Q: What surface of the target does this binder cover?

A: Mostly a helical face of the PI3K-ABD domain of Dictyostelium discoideum phosphatidylinositol 3-kinase 1. Every structure and binding outcome here is computed, with nothing measured in an assay.

Q: The target sequence is: IKTSFNILFLMPNQSKKILQVKGSDTIENLKERIISDYLFNNNSNNNNNNCKYGADSYLILDFNDNPMERSLVLNKSDYILDKRAQGLIPKLKVIEKS

The starting binder, a nanobody, is: EVQLVESGGRLVRTGGSLRLSCAASGSTISDLILGWFRQAPGKEREVVALILSGGSSPWHADFVKGRFTISRDNAKNTVYLQMNSLKPEDTAVYYCAAADLRYNRAYWGQGTQVTVSS

A model of the two together, with the target as the first chain:
Amino acid sequence: IKTSFNILFLMPNQSKKILQVKGSDTIENLKERIISDYLFNNNSNNNNNNCKYGADSYLILDFNDNPMERSLVLNKSDYILDKRAQGLIPKLKVIEKS
Amino acid sequence: EVQLVESGGRLVRTGGSLRLSCAASGSTISDLILGWFRQAPGKEREVVALILSGGSSPWHADFVKGRFTISRDNAKNTVYLQMNSLKPEDTAVYYCAAADLRYNRAYWGQGTQVTVSS
């Protein structure tokens, strides 16, 4: 069943990116999409030497700063469902682990 | 280092079909996020479709949904883009791309030209 909606991501460089997603996507799916998008758009500057860590170096947080589990399906997330029920675009943060 | 080589781009008529191929070497594609991008003259490169690592979770941009299908063949280390119902707006250089999130690296092919005539 397709229930596409948008999520706004706040990236580590403070830029914002909107992705269209499905309720059946997992947080891991979103993480792969948003991090690969970051790499595809920023790697063109030959700055590969500045990236020391792999995908596990990033966390996805809700806007209450709670980590979101990798296996969590979006339409089973209370946070995502609550924002959508309010007619809001759900917002997530991508942060680098220290 | 991952190397990507596209093939299959050519001139086709509106409404036609075309399949693009991208052969990968230097890593198995099962470890990679794979995608197709396109760039028309005077426009920014845009994502067309992605296949995520570790799973078969293909994603397609809305402007190609229902017309294009990304797939992969792990045994041949190759990713495909099946393009149906082609429109003149689909005219662009199509690029195969890969992201290796283990090393925060992205790789690009050299591109293959697709031209759709009316």

How are candidates compared?

A: Each is judged against the parent sequence, the best design so far. Replacements are always in the binder, and numbering runs sequentially along each chain rather than by an antibody scheme.

Q: How do you rate isoleucine 33 to asparagine with serine 53 to tyrosine?

A: Strongly negative for predicted affinity. In the parent, Ile33 in CDR1 rests against target Glu32 and Ser36, and Ser53 in CDR2 hydrogen-bonds to that glutamate. The candidate has no reliable pose, so contacts cannot explain the drop.

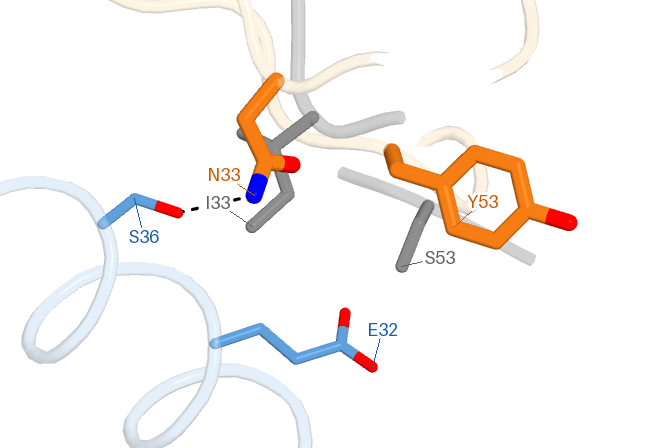
Isoleucine 33 to asparagine and serine 53 to tyrosine near target Glu32 and Ser36, with old side chains gray, new ones orange and target residues blue. These views use one predicted model apiece and draw its polar contacts as dashes; only those that persist from model to model count as bonds in the text.

Q: Imagine tyrosine 103 to serine with arginine 105 to tryptophan. How does affinity compare?

A: It is predicted to be far lower. The original CDR3 residues only graze target Gly54 and Leu39, respectively. The candidate cannot be placed with confidence, leaving the cause unclear.

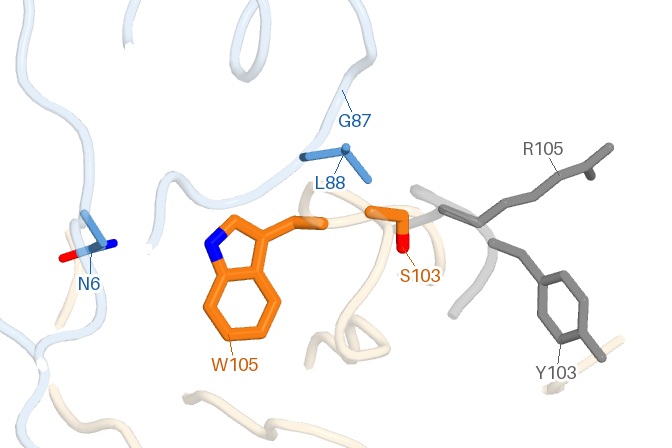
Tyrosine 103 to serine and arginine 105 to tryptophan, with the old binder overlaid on the new pose near target Asn6, Gly87 and Leu88.

Q: Are isoleucine 33 to valine, arginine 102 to tyrosine and asparagine 104 to leucine worth making together?

A: Probably, yes. A gain is predicted, and this becomes the parent sequence. Val33 keeps its contact with target Ser36. In CDR3, Tyr102 forms a backbone-to-backbone hydrogen bond with target Gly54, while position 104 trades target Tyr53 for Leu39 and Gly54. Leucine against leucine plausibly buries nonpolar surface, though no replacement earns the credit alone.

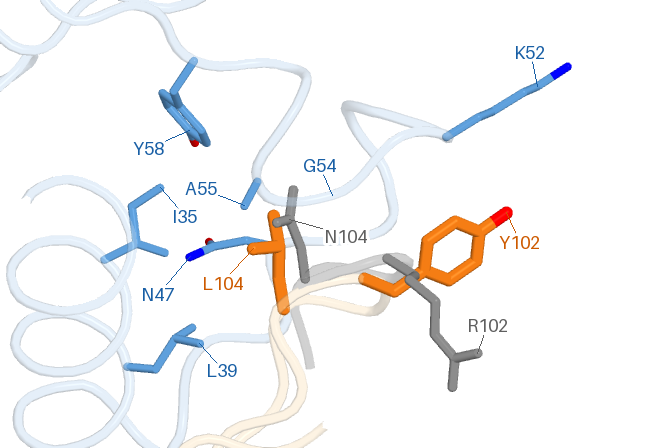
Asparagine 104 to leucine and arginine 102 to tyrosine near target Leu39, Gly54 and Ala55.

Q: Is binding worse after valine 33 to serine and tyrosine 102 to glutamate?

A: Yes, far worse in the prediction. Ser33 hydrogen-bonds to target Glu32 and Ser36, but Glu102 has no lasting contact, and its CDR3 neighbours lose contacts with target Ser36, Leu39 and Ala55. That loop appears to loosen.

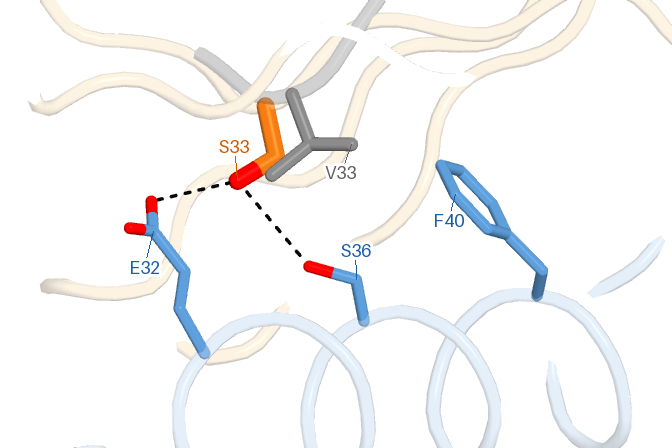
Valine 33 to serine near target Glu32, Ser36 and Phe40.

Q: Should I expect serine 53 to arginine with tyrosine 103 to valine to boost binding?

A: Yes, a boost is predicted, and both carry forward. Arg53 retains a backbone hydrogen bond to target Glu32 and adds salt bridges to Glu28 and Glu32, while position 103 only brushes target Asn48 either way. Complementary charge may help, but the replacements are not separated.

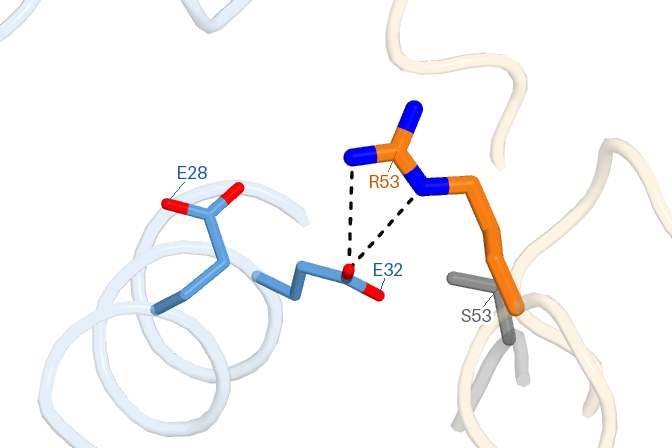
Serine 53 to arginine beside target Glu28 and Glu32.

Q: Does leucine 104 to histidine lose or gain affinity?

A: It loses a great deal of predicted affinity. His104 still meets target Leu39 and Cys51 and adds hydrogen bonds to the backbones of Cys51 and Tyr53. However, the salt bridge to target Glu32 and the backbone bond to Ala55 disappear. This patch seems to suit a nonpolar side chain better than a polar ring.

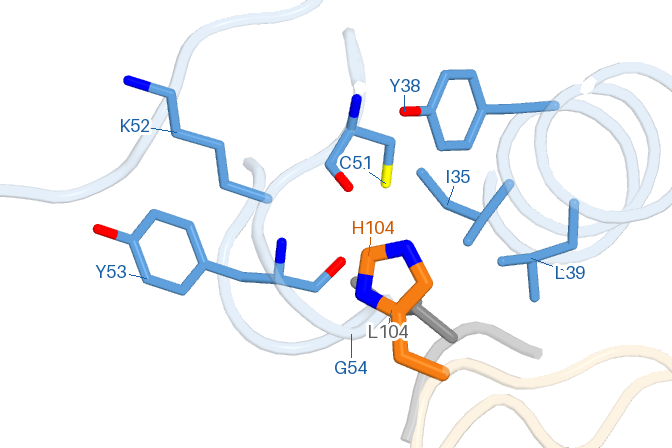
Leucine 104 to histidine among target Leu39, Cys51, Lys52 and Tyr53.

Q: Rate valine 33 to phenylalanine, alanine 97 to leucine and alanine 106 to tyrosine together.

A: Strongly negative, by prediction. The parent's small side chains fit against target Ser36, Leu39 and Phe40. Larger ones may crowd the helix, but there is no dependable pose to confirm this.

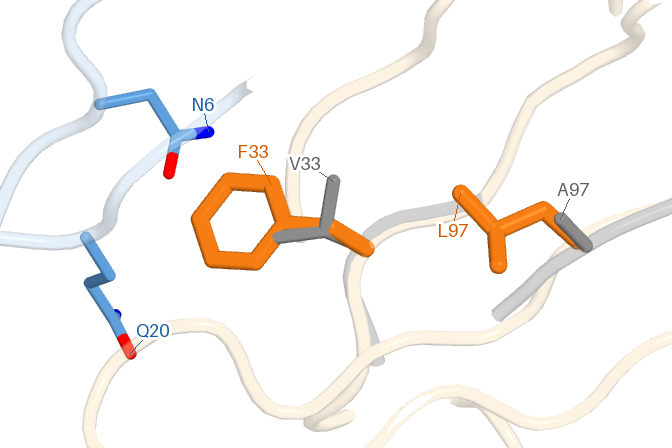
Valine 33 to phenylalanine and alanine 97 to leucine, with the old binder overlaid on the new pose near target Asn6 and Gln20.

Q: Suppose the only differences are threonine 28 to proline and isoleucine 29 to valine. How does that compare?

A: Predicted affinity is roughly unchanged, so the parent stays. Neither CDR1 position holds a steady contact with the target, before or after.

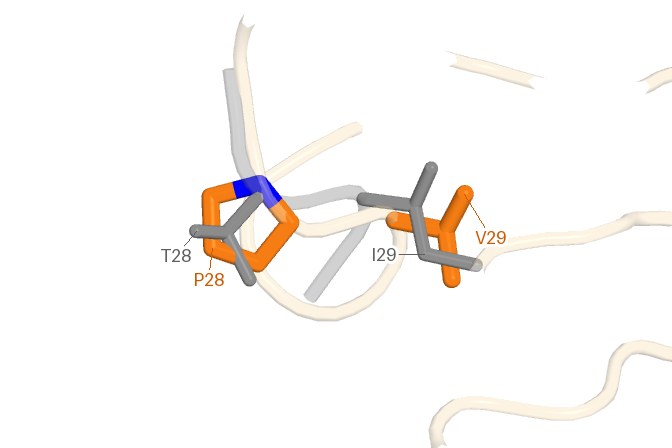
Threonine 28 to proline and isoleucine 29 to valine, with no target residue near enough to draw.

Q: Is arginine 53 to histidine worth it?

A: Not for binding; little change is expected, and arginine stays. His53 keeps the backbone hydrogen bond to target Glu32 but loses the salt bridges. Either those contribute little, or new contacts from binder Leu101 to target Ile35, Tyr53 and Gly54 compensate.

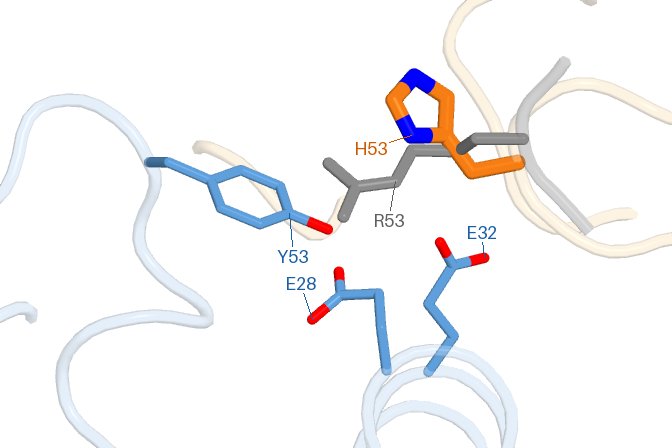
Arginine 53 to histidine near target Glu28, Glu32 and Tyr53.

Q: Is the binder worse after proline 58 to threonine?

A: No, it is predicted to bind slightly better and becomes the parent. Both residues hydrogen-bond through their backbone to target Lys22. Elsewhere, binder Leu104 gains target Ala55 and binder Trp59 loses a bond to target Gln20, so the contacts offer no clear explanation.

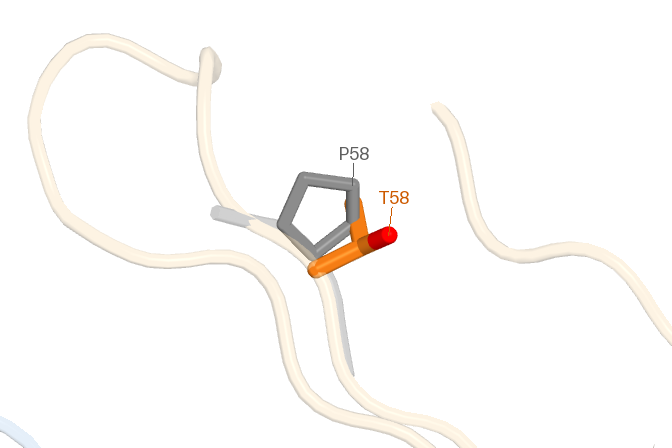
Proline 58 to threonine, with no target residue near enough to draw.

Q: Should tryptophan 59 to threonine with leucine 101 to threonine boost binding?

A: No, expect a steep decline. Position 59 exchanges packing against target Arg33 for a hydrogen bond. Thr101 keeps the backbone bond to target Ala55 but loses packing there and on Glu32. Smaller polar side chains probably cover this surface less well.

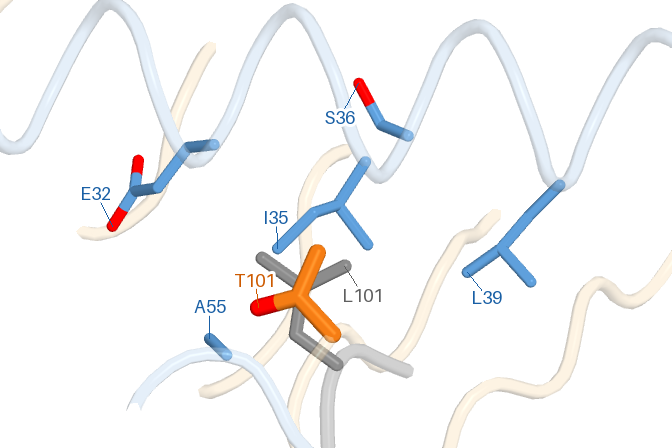
Leucine 101 to threonine near target Glu32, Ile35, Ser36 and Ala55.

Q: Does tryptophan 59 to tyrosine with arginine 105 to serine gain or lose affinity?

A: It loses predicted affinity. Tyr59 still lies against target Arg33 and adds Gln20, while Ser105 remains peripheral. Binder Leu104 loses target Ala55, but these modest shifts do not clearly explain the decline.

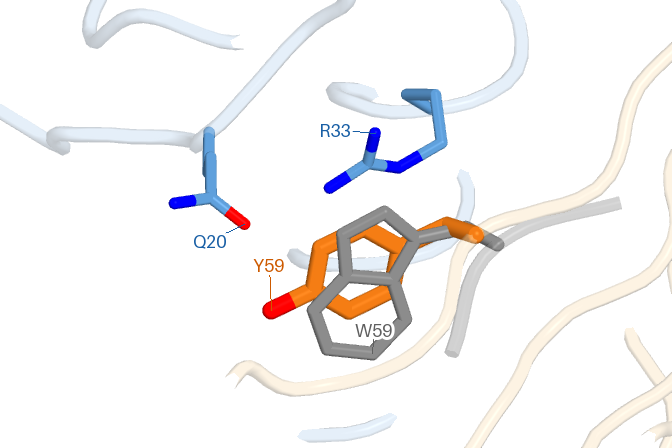
Tryptophan 59 to tyrosine beside target Gln20 and Arg33.

Q: How do you rate threonine 28 to proline, leucine 52 to glycine and serine 57 to proline?

A: Strongly negative for modelled affinity. Binder Leu52 spans target Asn29, Glu32 and Arg33, whereas glycine hardly reaches Glu32. Pro57 meets target Asn29, and Pro28 stays off the interface. Losing the leucine's packing is a plausible cause, though the prolines may also matter.

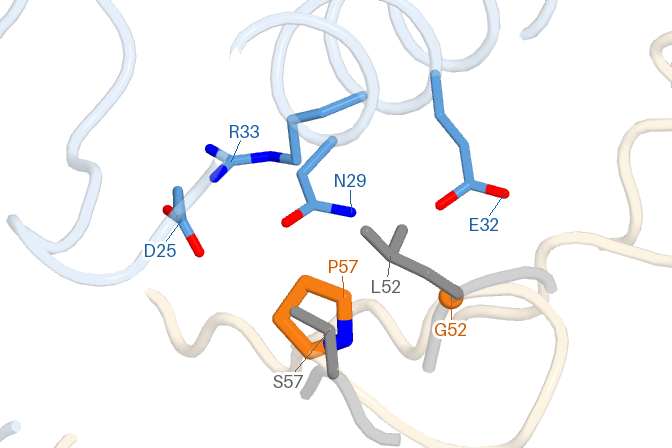
Leucine 52 to glycine and serine 57 to proline near target Asp25, Asn29, Glu32 and Arg33.

Q: Imagine tryptophan 59 to threonine with alanine 99 to valine. How does affinity compare?

A: It is computed to be lower than the parent's. Thr59 still contacts target Arg33, and Val99 adds target Leu39 to Ser36 and Phe40. But binder Val33 loses target Ser36 and binder Arg53 loses its bridge to target Glu28, suggesting a shifted fit.

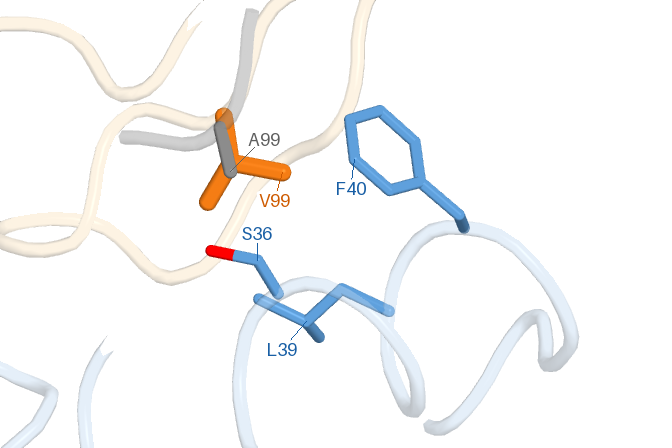
Alanine 99 to valine near target Ser36, Leu39 and Phe40.

Q: Is arginine 105 to glutamine worth making?

A: Not for binding; no real change is expected, and the parent stays. Both residues merely skim target Leu39 and nearby asparagines, so the charge seems dispensable.

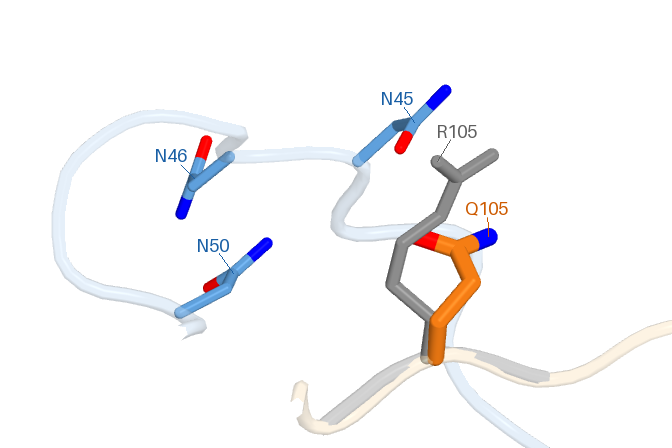
Arginine 105 to glutamine near target Asn45, Asn46 and Asn50.

Q: Is binding worse after alanine 99 to valine alone?

A: Yes, it is predicted to be worse. Val99 again reaches target Leu39, while binder Val33 loses target Ser36 and hydrogen bonds to target Lys22 and Gln20 vanish. The branched side chain may prop the surfaces apart.

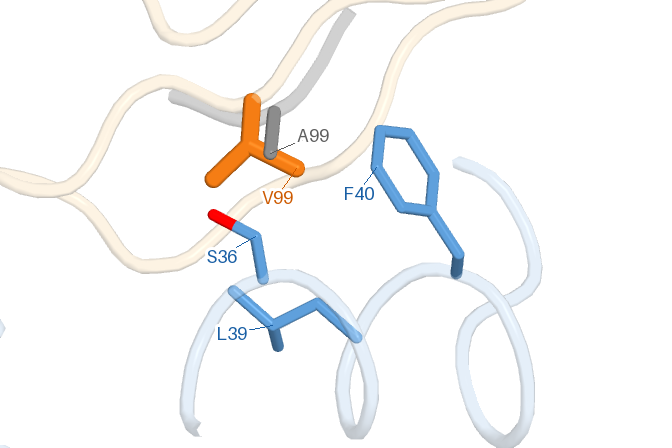
Alanine 99 to valine beside target Ser36, Leu39 and Phe40.

Q: Should I expect a boost from valine 33 to serine alone?

A: No, a decline is predicted. Ser33 hydrogen-bonds to target Glu32 and Ser36, but binder Leu101 loses its packing on that target serine. The new bonds may not repay the cost of stripping water from polar groups.

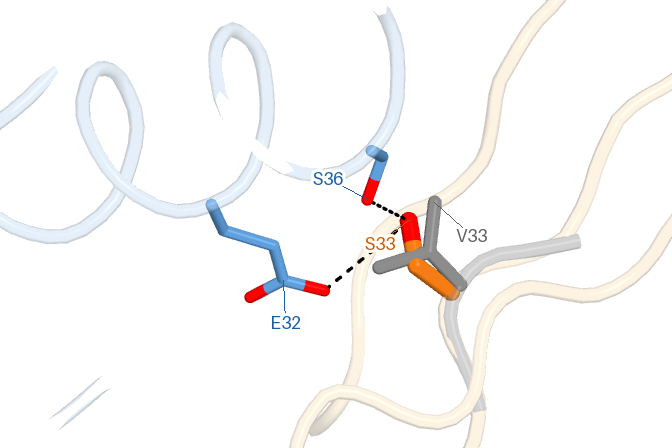
Valine 33 to serine beside target Glu32 and Ser36.

Q: Which design comes out best overall?

A: The one carrying Val33, Arg53, Thr58, Tyr102, Val103 and Leu104. It is predicted to bind far better than the start, with a confidently modelled interface.

Its sequence is: EVQLVESGGRLVRTGGSLRLSCAASGSTISDLVLGWFRQAPGKEREVVALILRGGSSTWHADFVKGRFTISRDNAKNTVYLQMNSLKPEDTAVYYCAAADLYVLRAYWGQGTQVTVSS

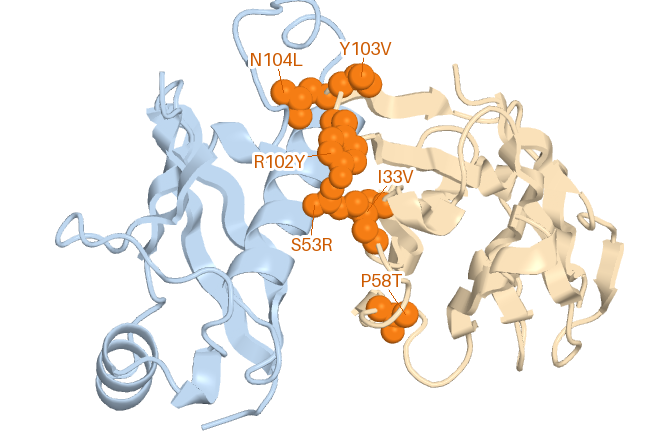
The final complex, with the target pale blue, the binder pale orange and side chains that differ from the start as orange spheres.

Q: What does this target want from a binder?

A: The predictions favor a close, largely nonpolar fit along its helix. Binder Phe37, Ala97, Ala99, Ala106 and Trp108 surround target Phe40, with position 99 best kept small. Leucines at binder positions 52, 101 and 104 cover the helix and the patch around target Gly54, compact Val33 meets target Ser36, and Trp59 lies against target Arg33. Arginine or histidine at binder position 53 suits target Glu32, while binder Thr58 and Asp62 hydrogen-bond to target Lys22 and Gln20.

The predictions disfavor extra bulk near target Phe40, combinations that shrink the large packing residues, and serine at binder position 33 or histidine at 104, even though both add hydrogen bonds.